The target is a helix-turn-helix domain-containing protein from Providencia, possibly a single domain of it.

Target sequence: MKSNIDVSILISNELKKLREKTGLTTKEFSEIIKKKPQQLYRYEKGVNRIDIDTVIIYLRALDILPIDFFEEIDQKIELKKSNERFF

Starting nanobody: QVQLVESGGGLVQAGGSLRLSCAASRRSDSIHQSAWFRQAPGKEREFVAKIILKIGKKTYGDSVKGRFTISRDNAEYLVYLQMDSLKPEDTAVYYCAAGKRLMISVSEENFDYWGQGTQVTVSS

Co-folded model of the target and the binder:
């Protein structure tokens, strides 16, 4: 069985979705979390792997508990593994 | 805990102006947005204006757009509401609210802290 090593990309995609629910652009949100817009843009595009400190800052601006977020991430990883076995 | 106290309410004639202030018991880096709501007698509480505190982005209810201005203060108050061209329909208790979550929705449940309200009465 081959595991998916793109967990960093999955995390960045989920954070992007959560940012979009705020109605804020990447530039506006980067200002709130005190990151350069290009840095956040690269995280959301999957060009750079997002660091844990940035994930936590991102979640705090959204008032999301890290444990709840990573529980959701773990569920998505398990669903993805199940789909890959389905053949 | 953050406590909010509104001030600046009162009686004003139609066409006049009034400025409301919202004071917070302390500043908190976890508070990301603030808003004004209002409730007229016999009606549900209505969204008036919202501001995202760190970037100053503003949102207004349709009934007050162009007449009311929300702003932020770096000093001791959380936000102000400048109300111009006041109408009798603006008569209500005005509430300051603050929220830890950033949401595009302006629903009451998105705000964690509420003041007790200040009365604004606009006479003909």
């Amino acid at each position: 069985m081959k595991s998916n090593i793109d967990v960093s990309i999955l995390i960045s995609n989920e954070l992007k979705k959560l940012r979009e629910k705020t109605g804020l652009t990447t530039k506006e949100f980067s200002e709130i979390i005190k990151k350069k817009p290009q840095q956040l843009y690269r995280y959301e595009k999957g060009v750079n792997r997002i660091d844990i400190d940035t994930v936590i800052i991102y979640l705090r601006a959204l008032d999301i508990l890290p444990i709840d977020f990573f529980e959701e991430i773990d569920q998505k990883i398990e669903l993805k593994k199940s789909n890959e076995r389905f053949f | 805990q953050v406590q909010l106290v509104e001030s600046g309410g009162g009686l004003v004639q139609a066409g006049g102006s009034l400025r409301l202030s919202c004071a917070a018991s302390r500043r908190s880096d976890s508070i990301h947005q603030s808003a004004w709501f209002r409730q007229a007698p016999g009606k549900e509480r209505e969204f008036v204006a919202k501001i995202i505190l760190k970037i100053g982005k503003k949102t207004y209810g349709d009934s007050v757009k162009g007449r009311f201005t929300i702003s932020r203060d770096n000093a001791e108050y959380l936000v102000y509401l400048q109300m111009d061209s006041l109408k009798p329909e603006d008569t209500a208790v005005y509430y300051c609210a603050a929220g830890k979550r950033l949401m595009i929705s302006v629903s009451e449940e998105n705000f964690d802290y509420w003041g007790q309200g200040t009365q604004v009465t606009v006479s003909s």

The site spans two helical stretches of the target and the loop between them, from Leu18 to Ile32, plus a segment from Arg60 to Ile64. All structures and outcomes here are computed, and none has been confirmed by experiment.

Each variant is built on, and compared with, the best design so far, called the template. Mutations are always in the nanobody, whose binding loops are CDR1 to CDR3. Numbering is sequential along each chain.

## Positions 32 and 103

What do His32 to Phe in CDR1 and Met103 to Leu in CDR3 do? Predicted affinity falls. In the template, His32 rests on target Ala61, and Met103 grazes target Lys21 and Thr22. The variant cannot be placed reliably, so contacts offer no explanation.

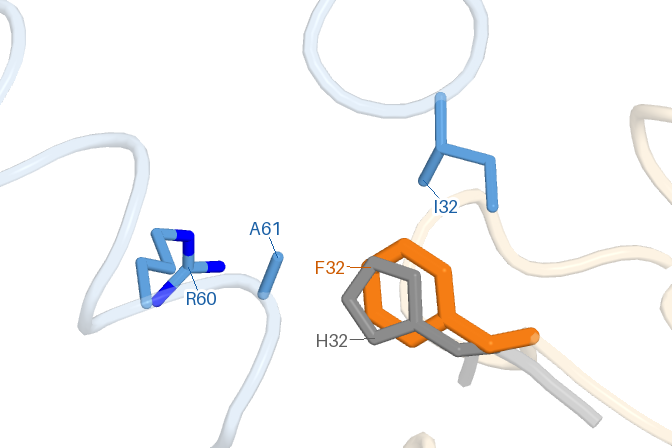
His32 to Phe near target Ile32, Arg60 and Ala61, with the old side chain gray, the new one orange and the target blue. The close-ups each come from a single predicted structure, whose polar contacts are dashed; some don't hold up in repeat predictions, and the text doesn't count them.

## Along CDR3

What about Arg101 to Ser, Met103 to Leu and Ile104 to Ala? This variant is expected to be a stronger binder and becomes the template. Ser101 trades arginine's contact with target Asp63 for a hydrogen bond to the target's Leu62 backbone. Leu103 settles against target Lys21. Ala104 keeps a backbone hydrogen bond with that lysine and touches target Thr22 instead of Gly23.

The nanobody's unchanged Leu102 gains contact with target Phe29 and a backbone hydrogen bond with target Ala61. Smaller neighbors may let it sit deeper.

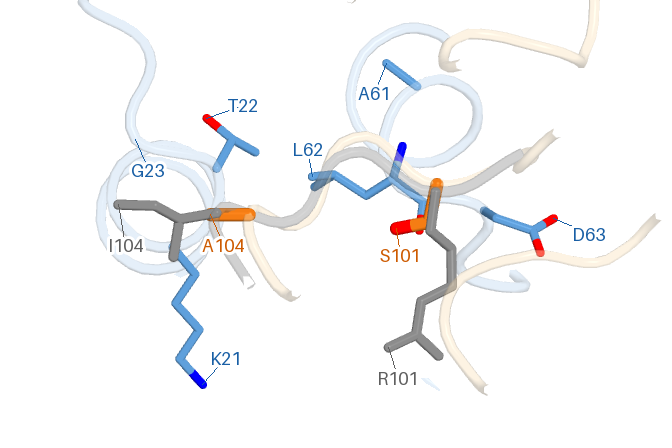
Ile104 to Ala and Arg101 to Ser, with target Lys21 to Gly23 and Ala61 to Asp63.

## Two arginines

How does the design take His32 to Arg and, in CDR2, Lys57 to Arg? Predicted affinity falls sharply, and no dependable pose emerges. The template's Lys57 forms a salt bridge with target Glu28 and a hydrogen bond to the target's Gly23 backbone. Arginine keeps that charge but may fit differently, while at position 32 it puts charge beside nonpolar target Ala61.

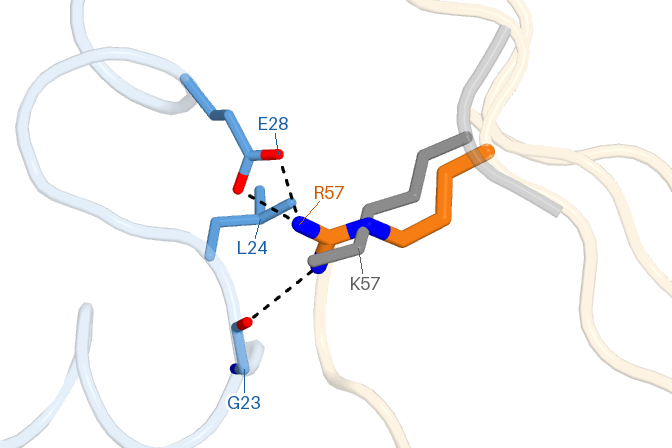
Lys57 to Arg beside target Gly23, Leu24 and Glu28.

## Proline, lysine and threonine

What follows from His32 to Pro, Ser101 to Lys and Leu102 to Thr? They are predicted to destabilize the complex greatly, leaving its arrangement uncertain. The template's Leu102 nestles among target Thr22, Leu24, Phe29, Ile32 and Ala61. Shorter, more polar threonine probably fills this largely hydrophobic pocket poorly.

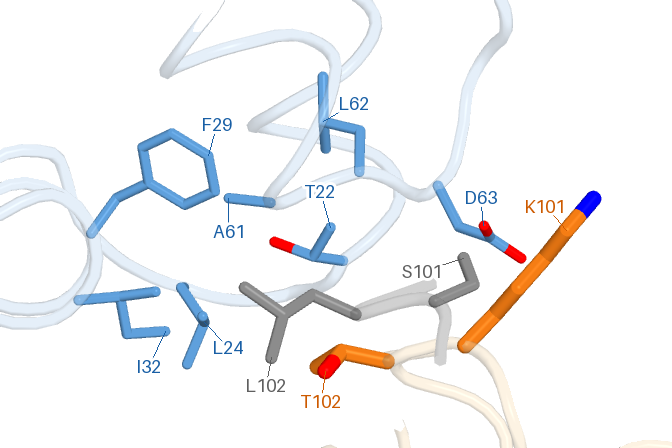
Leu102 to Thr and Ser101 to Lys, with target Leu24, Phe29, Ala61 and Leu62.

## Positions 32 and 102

What happens with His32 to Arg and Leu102 to Phe? A much weaker binder is expected, with no trustworthy placement. Both original residues touch target Ala61, and enlarging them may crowd that spot.

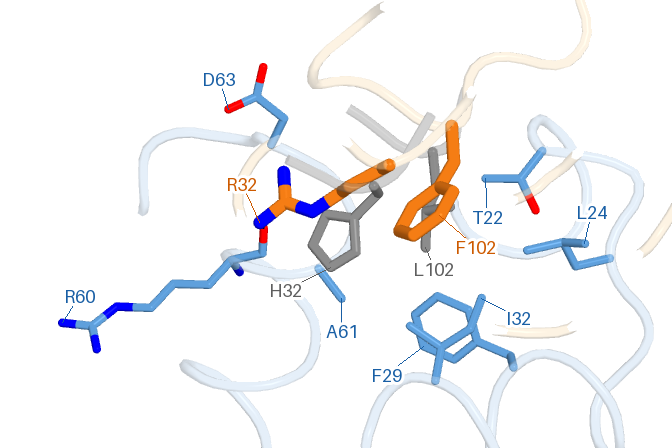
Leu102 to Phe and His32 to Arg around target Phe29, Ile32 and Ala61.

## Two hydroxyls and a ring

How do Ser101 to Thr, Leu102 to Phe and Ala104 to Ser fare? Predicted affinity drops steeply, again without a reliable pose. All three original residues hydrogen-bond to the target's backbone, so added bulk could push the loop out of register.

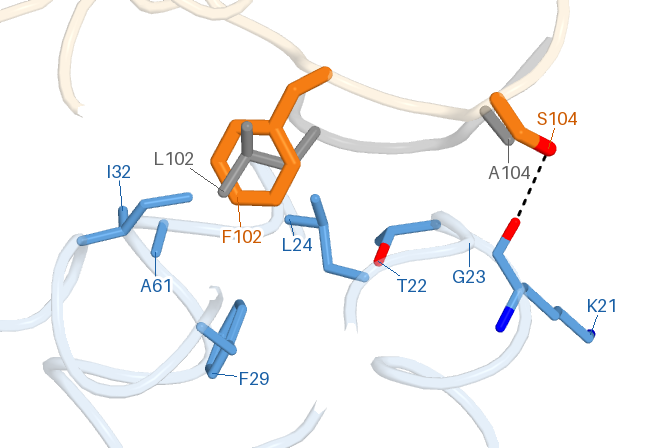
Leu102 to Phe and Ala104 to Ser near target Lys21, Thr22 and Phe29.

## Positions 55, 100 and 104

What comes of Ile55 to His in CDR2, with Lys100 to Arg and Ala104 to Thr in CDR3? The complex is predicted to be far less stable, and its geometry is unresolved. The template's Ile55 lies against target Glu28, Glu31 and Ile32. A polar ring may match that helical surface less well, though the other mutations could contribute.

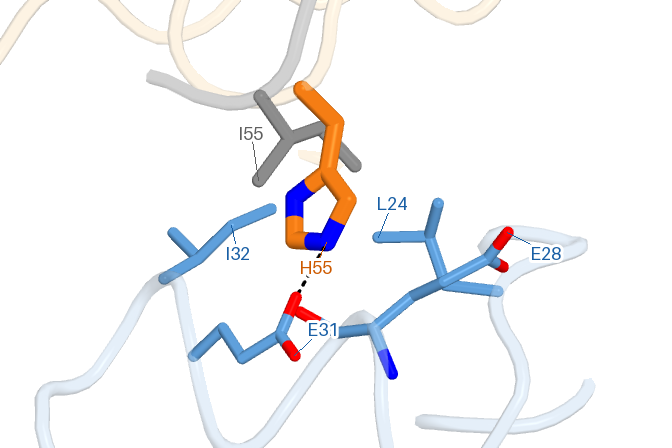
Ile55 to His against target Glu28, Glu31 and Ile32.

## Positions 101 and 103

What do Ser101 to Arg and Leu103 to Phe bring? Predicted affinity falls a long way. Arg101 returns to target Asp63, giving up serine's hydrogen bond, and Phe103 only brushes target Thr22. The nanobody's Leu102 loses target Phe29 and its bond to target Ala61, while Lys57 loses its bond to target Gly23. The loop seems to ride out of the pocket.

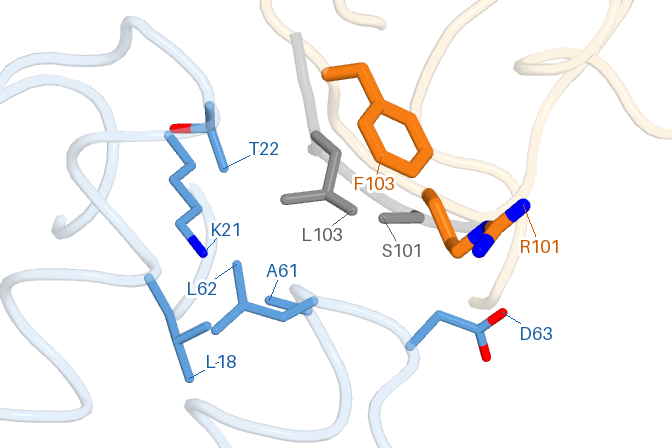
Ser101 to Arg and Leu103 to Phe, with target Lys21, Thr22, Leu62 and Asp63.

## Positions 52, 58 and 100

What if Ile52 to Val and Lys58 to Thr, both in CDR2, accompany Lys100 to Arg? The trio is predicted to stabilize the complex, and all three carry forward. Arg100 adds a salt bridge with target Asp63, which lysine merely touched. Val52 leaves target Leu24 and grazes target Ile32, and position 58 has no lasting contact before or after. The salt bridge is a plausible cause, but is not tested alone.

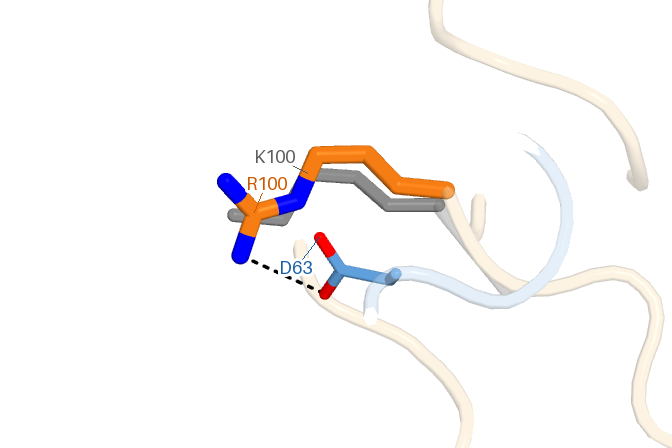
Lys100 to Arg beside target Asp63.

## Valine and tyrosine

How about Ser101 to Val with Leu102 to Tyr? This is expected to be a far weaker binder. Valine has no hydroxyl and loses the hydrogen bond to target Leu62. Tyr102 keeps most of leucine's neighbors, but not target Phe29 or the backbone bond to target Ala61, suggesting that the ring cannot seat as deeply.

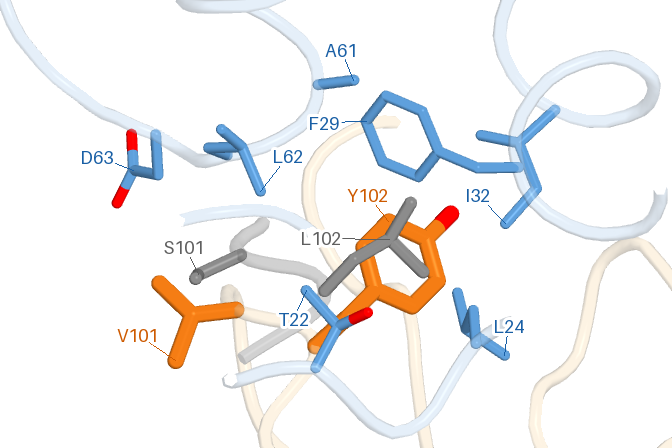
Leu102 to Tyr and Ser101 to Val near target Phe29, Ala61 and Leu62.

## One mutation in each loop

Where do His32 to Arg, Val52 to Pro and Leu102 to Met lead? Predicted affinity plunges, and the nanobody finds no convincing position. Methionine is hydrophobic but lacks leucine's branched shape, and proline could distort CDR2. Their effects cannot be separated from the arginine's.

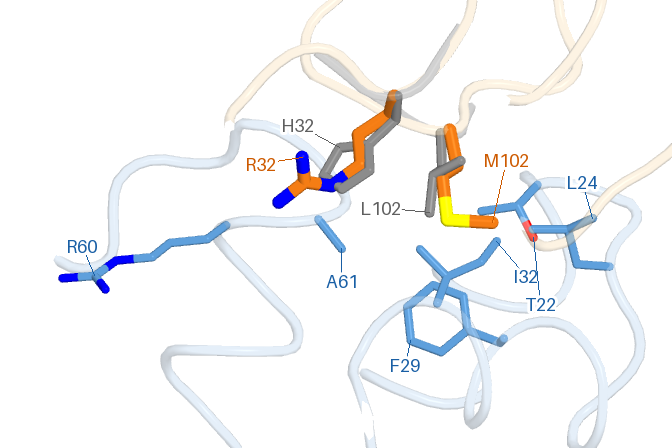
Leu102 to Met and His32 to Arg, laid onto the earlier design's pose, near target Phe29 and Ala61.

## Positions 54, 100 and 103

What is the effect of Lys54 to Asp in CDR2, Arg100 to Tyr and Leu103 to Ser? They are predicted to destabilize the complex severely. Asp54 still touches target Ile32 and removes a positive charge near target Lys34. However, Tyr100 cannot form the salt bridge with target Asp63, and Ser103 slips off target Lys21. The nanobody's Ser101 and Ala104 also lose their hydrogen bonds, which probably adds to the cost.

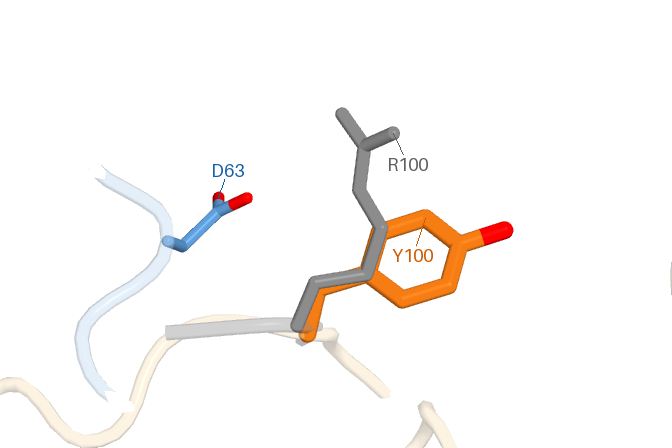
Arg100 to Tyr beside target Asp63.

## Neighbors in CDR2

What do Lys54 to Val and Ile55 to Arg do together? A much weaker binder is predicted, with no credible pose. Arginine might seem suited to target Glu28 and Glu31, but isoleucine's compact contact with them and with target Ile32 may matter more than charge.

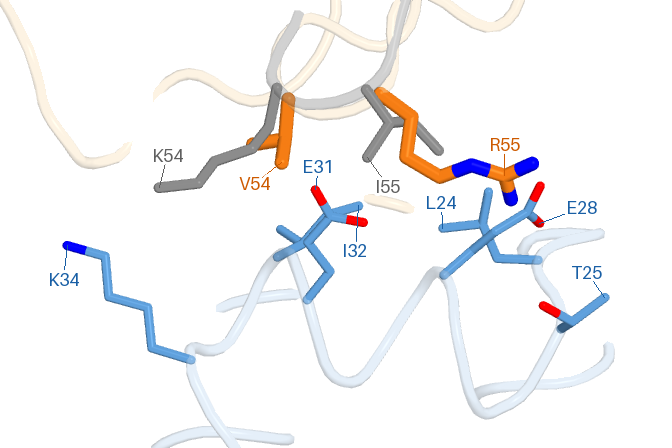
Ile55 to Arg and Lys54 to Val, laid onto the earlier design's pose, near target Glu28, Glu31, Ile32 and Lys34.

## Three basic side chains

How do Lys54 to Arg, Arg100 to Lys and Ser101 to Lys perform? Predicted affinity falls heavily. Arg54 gains a hydrogen bond to the target's Ile32 backbone, but Lys100 loses the salt bridge, and Lys101 shifts from target Leu62 to Asp63. As with arginine at 101, the nanobody's Leu102 loses target Phe29 and its bond to target Ala61, so a long side chain next door probably unseats it.

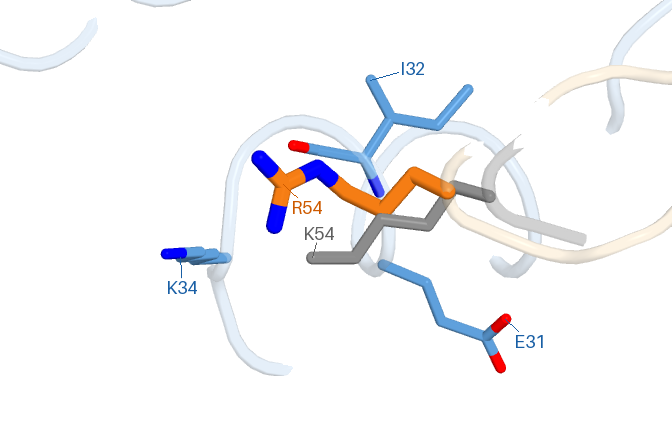
Lys54 to Arg near target Glu31, Ile32 and Lys34.

## Two phenylalanines

What results from His32 to Phe with Leu103 to Phe? Predicted affinity rises, making this the template. Phe32 keeps target Ala61 and adds target Ile32. Phe103 extends beyond target Lys21 to Leu18, Leu62 and Ile64, a hydrophobic patch suited to a ring. The nanobody's Ser101 still touches target Leu62 but loses its hydrogen bond.

Each mutation appeared earlier in a losing variant, both times with arginine at 101, so their value may depend on how CDR3 sits.

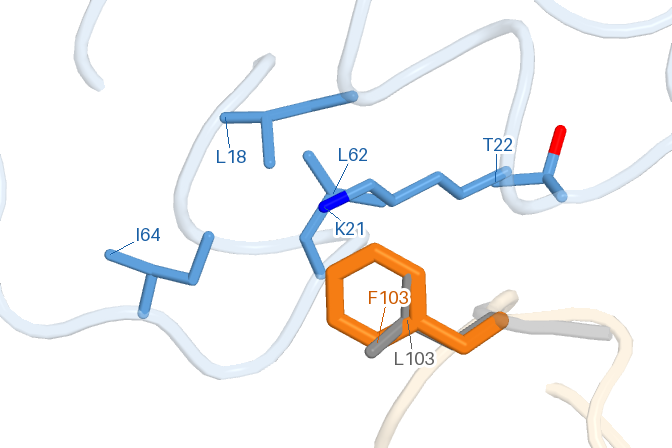
Leu103 to Phe among target Leu18, Lys21, Leu62 and Ile64.

## Two histidines and a leucine

What about Lys57 to His, Arg100 to Leu and Phe103 to His? The variant is expected to bind far more weakly and cannot be positioned with confidence. It removes the charged partners of target Glu28 and Asp63 and makes the ring at 103 more polar, any of which could hurt.

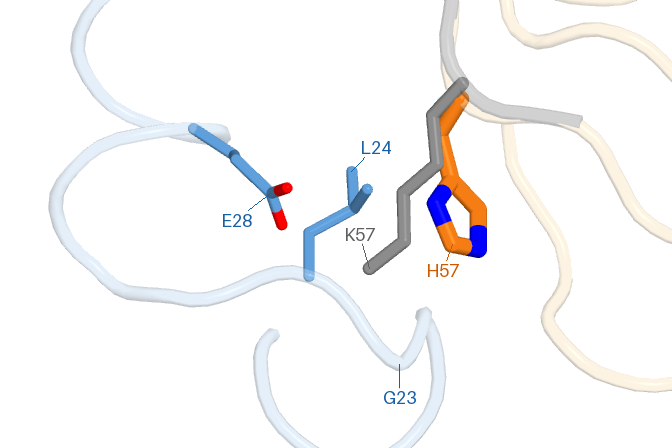
Lys57 to His, laid onto the earlier design's pose, beside target Gly23, Leu24 and Glu28.

## Positions 32, 55 and 101

How does the template respond to Phe32 to Ile, Ile55 to Val and Ser101 to Asn? Predicted affinity falls markedly, and the pose is uncertain. Two side chains that cover target Ile32 shrink, while the one against target Leu62 grows, possibly loosening one contact and crowding the other.

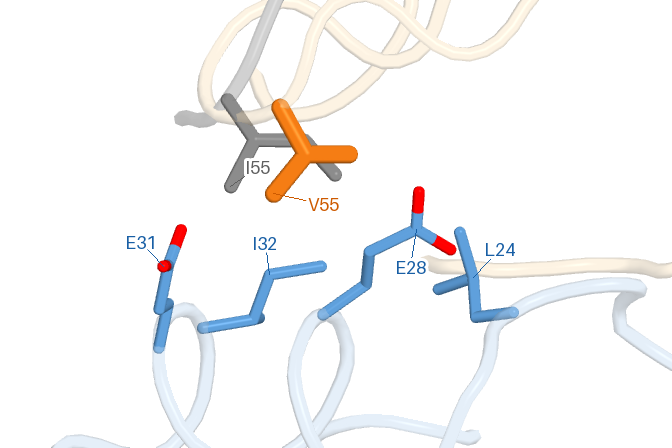
Ile55 to Val near target Glu28, Glu31 and Ile32.

## Methionine and asparagine

What happens with Phe32 to Met and Phe103 to Asn? The pair is predicted to destabilize the complex substantially. Met32 holds target Ala61 but loses target Ile32. Polar Asn103 abandons the hydrophobic patch and only skims target Lys21 and Thr22. The nanobody's Leu102 also loses its backbone bond, suggesting that the rings help seat the loop.

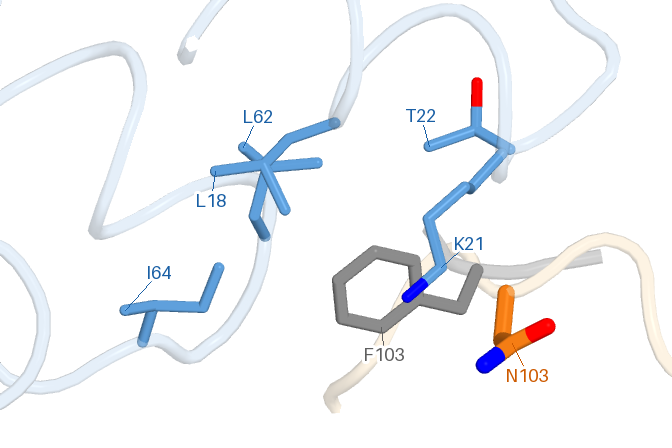
Phe103 to Asn with target Leu18, Lys21, Thr22, Leu62 and Ile64.

## What the target wants

The best design is the variant that introduced both phenylalanines. It carries Phe32, Val52, Thr58, Arg100, Ser101, Phe103 and Ala104, and is expected to be a far stronger binder than the start, with moderate confidence in its interface.

Final nanobody: QVQLVESGGGLVQAGGSLRLSCAASRRSDSIFQSAWFRQAPGKEREFVAKIVLKIGKTTYGDSVKGRFTISRDNAEYLVYLQMDSLKPEDTAVYYCAAGRSLFASVSEENFDYWGQGTQVTVSS

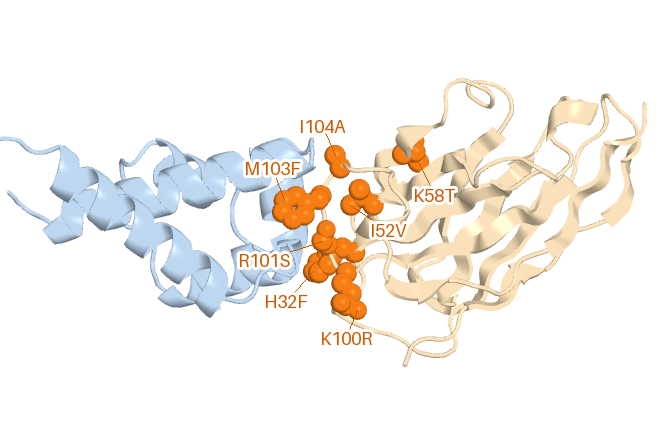
The final complex, with the target pale blue, the nanobody pale orange and side chains that differ from the start as orange spheres.

The predictions favor a hydrophobic center on the nanobody: Leu102 in the pocket around target Phe29, Phe103 over target Leu18, Leu62 and Ile64, and Phe32 and Ile55 against target Ile32. They favor small residues at nanobody positions 101 and 104, apparently letting CDR3 reach the target's backbone at Ala61 and Lys21. At the edges, nanobody Lys57 and Arg100 pair with target Glu28 and Asp63.

They disfavor replacing the nanobody's Leu102 or Ile55, enlarging 101, making 103 polar, putting arginine at 32 or giving up either salt bridge. Because mutations always came in groups, these preferences remain inferences.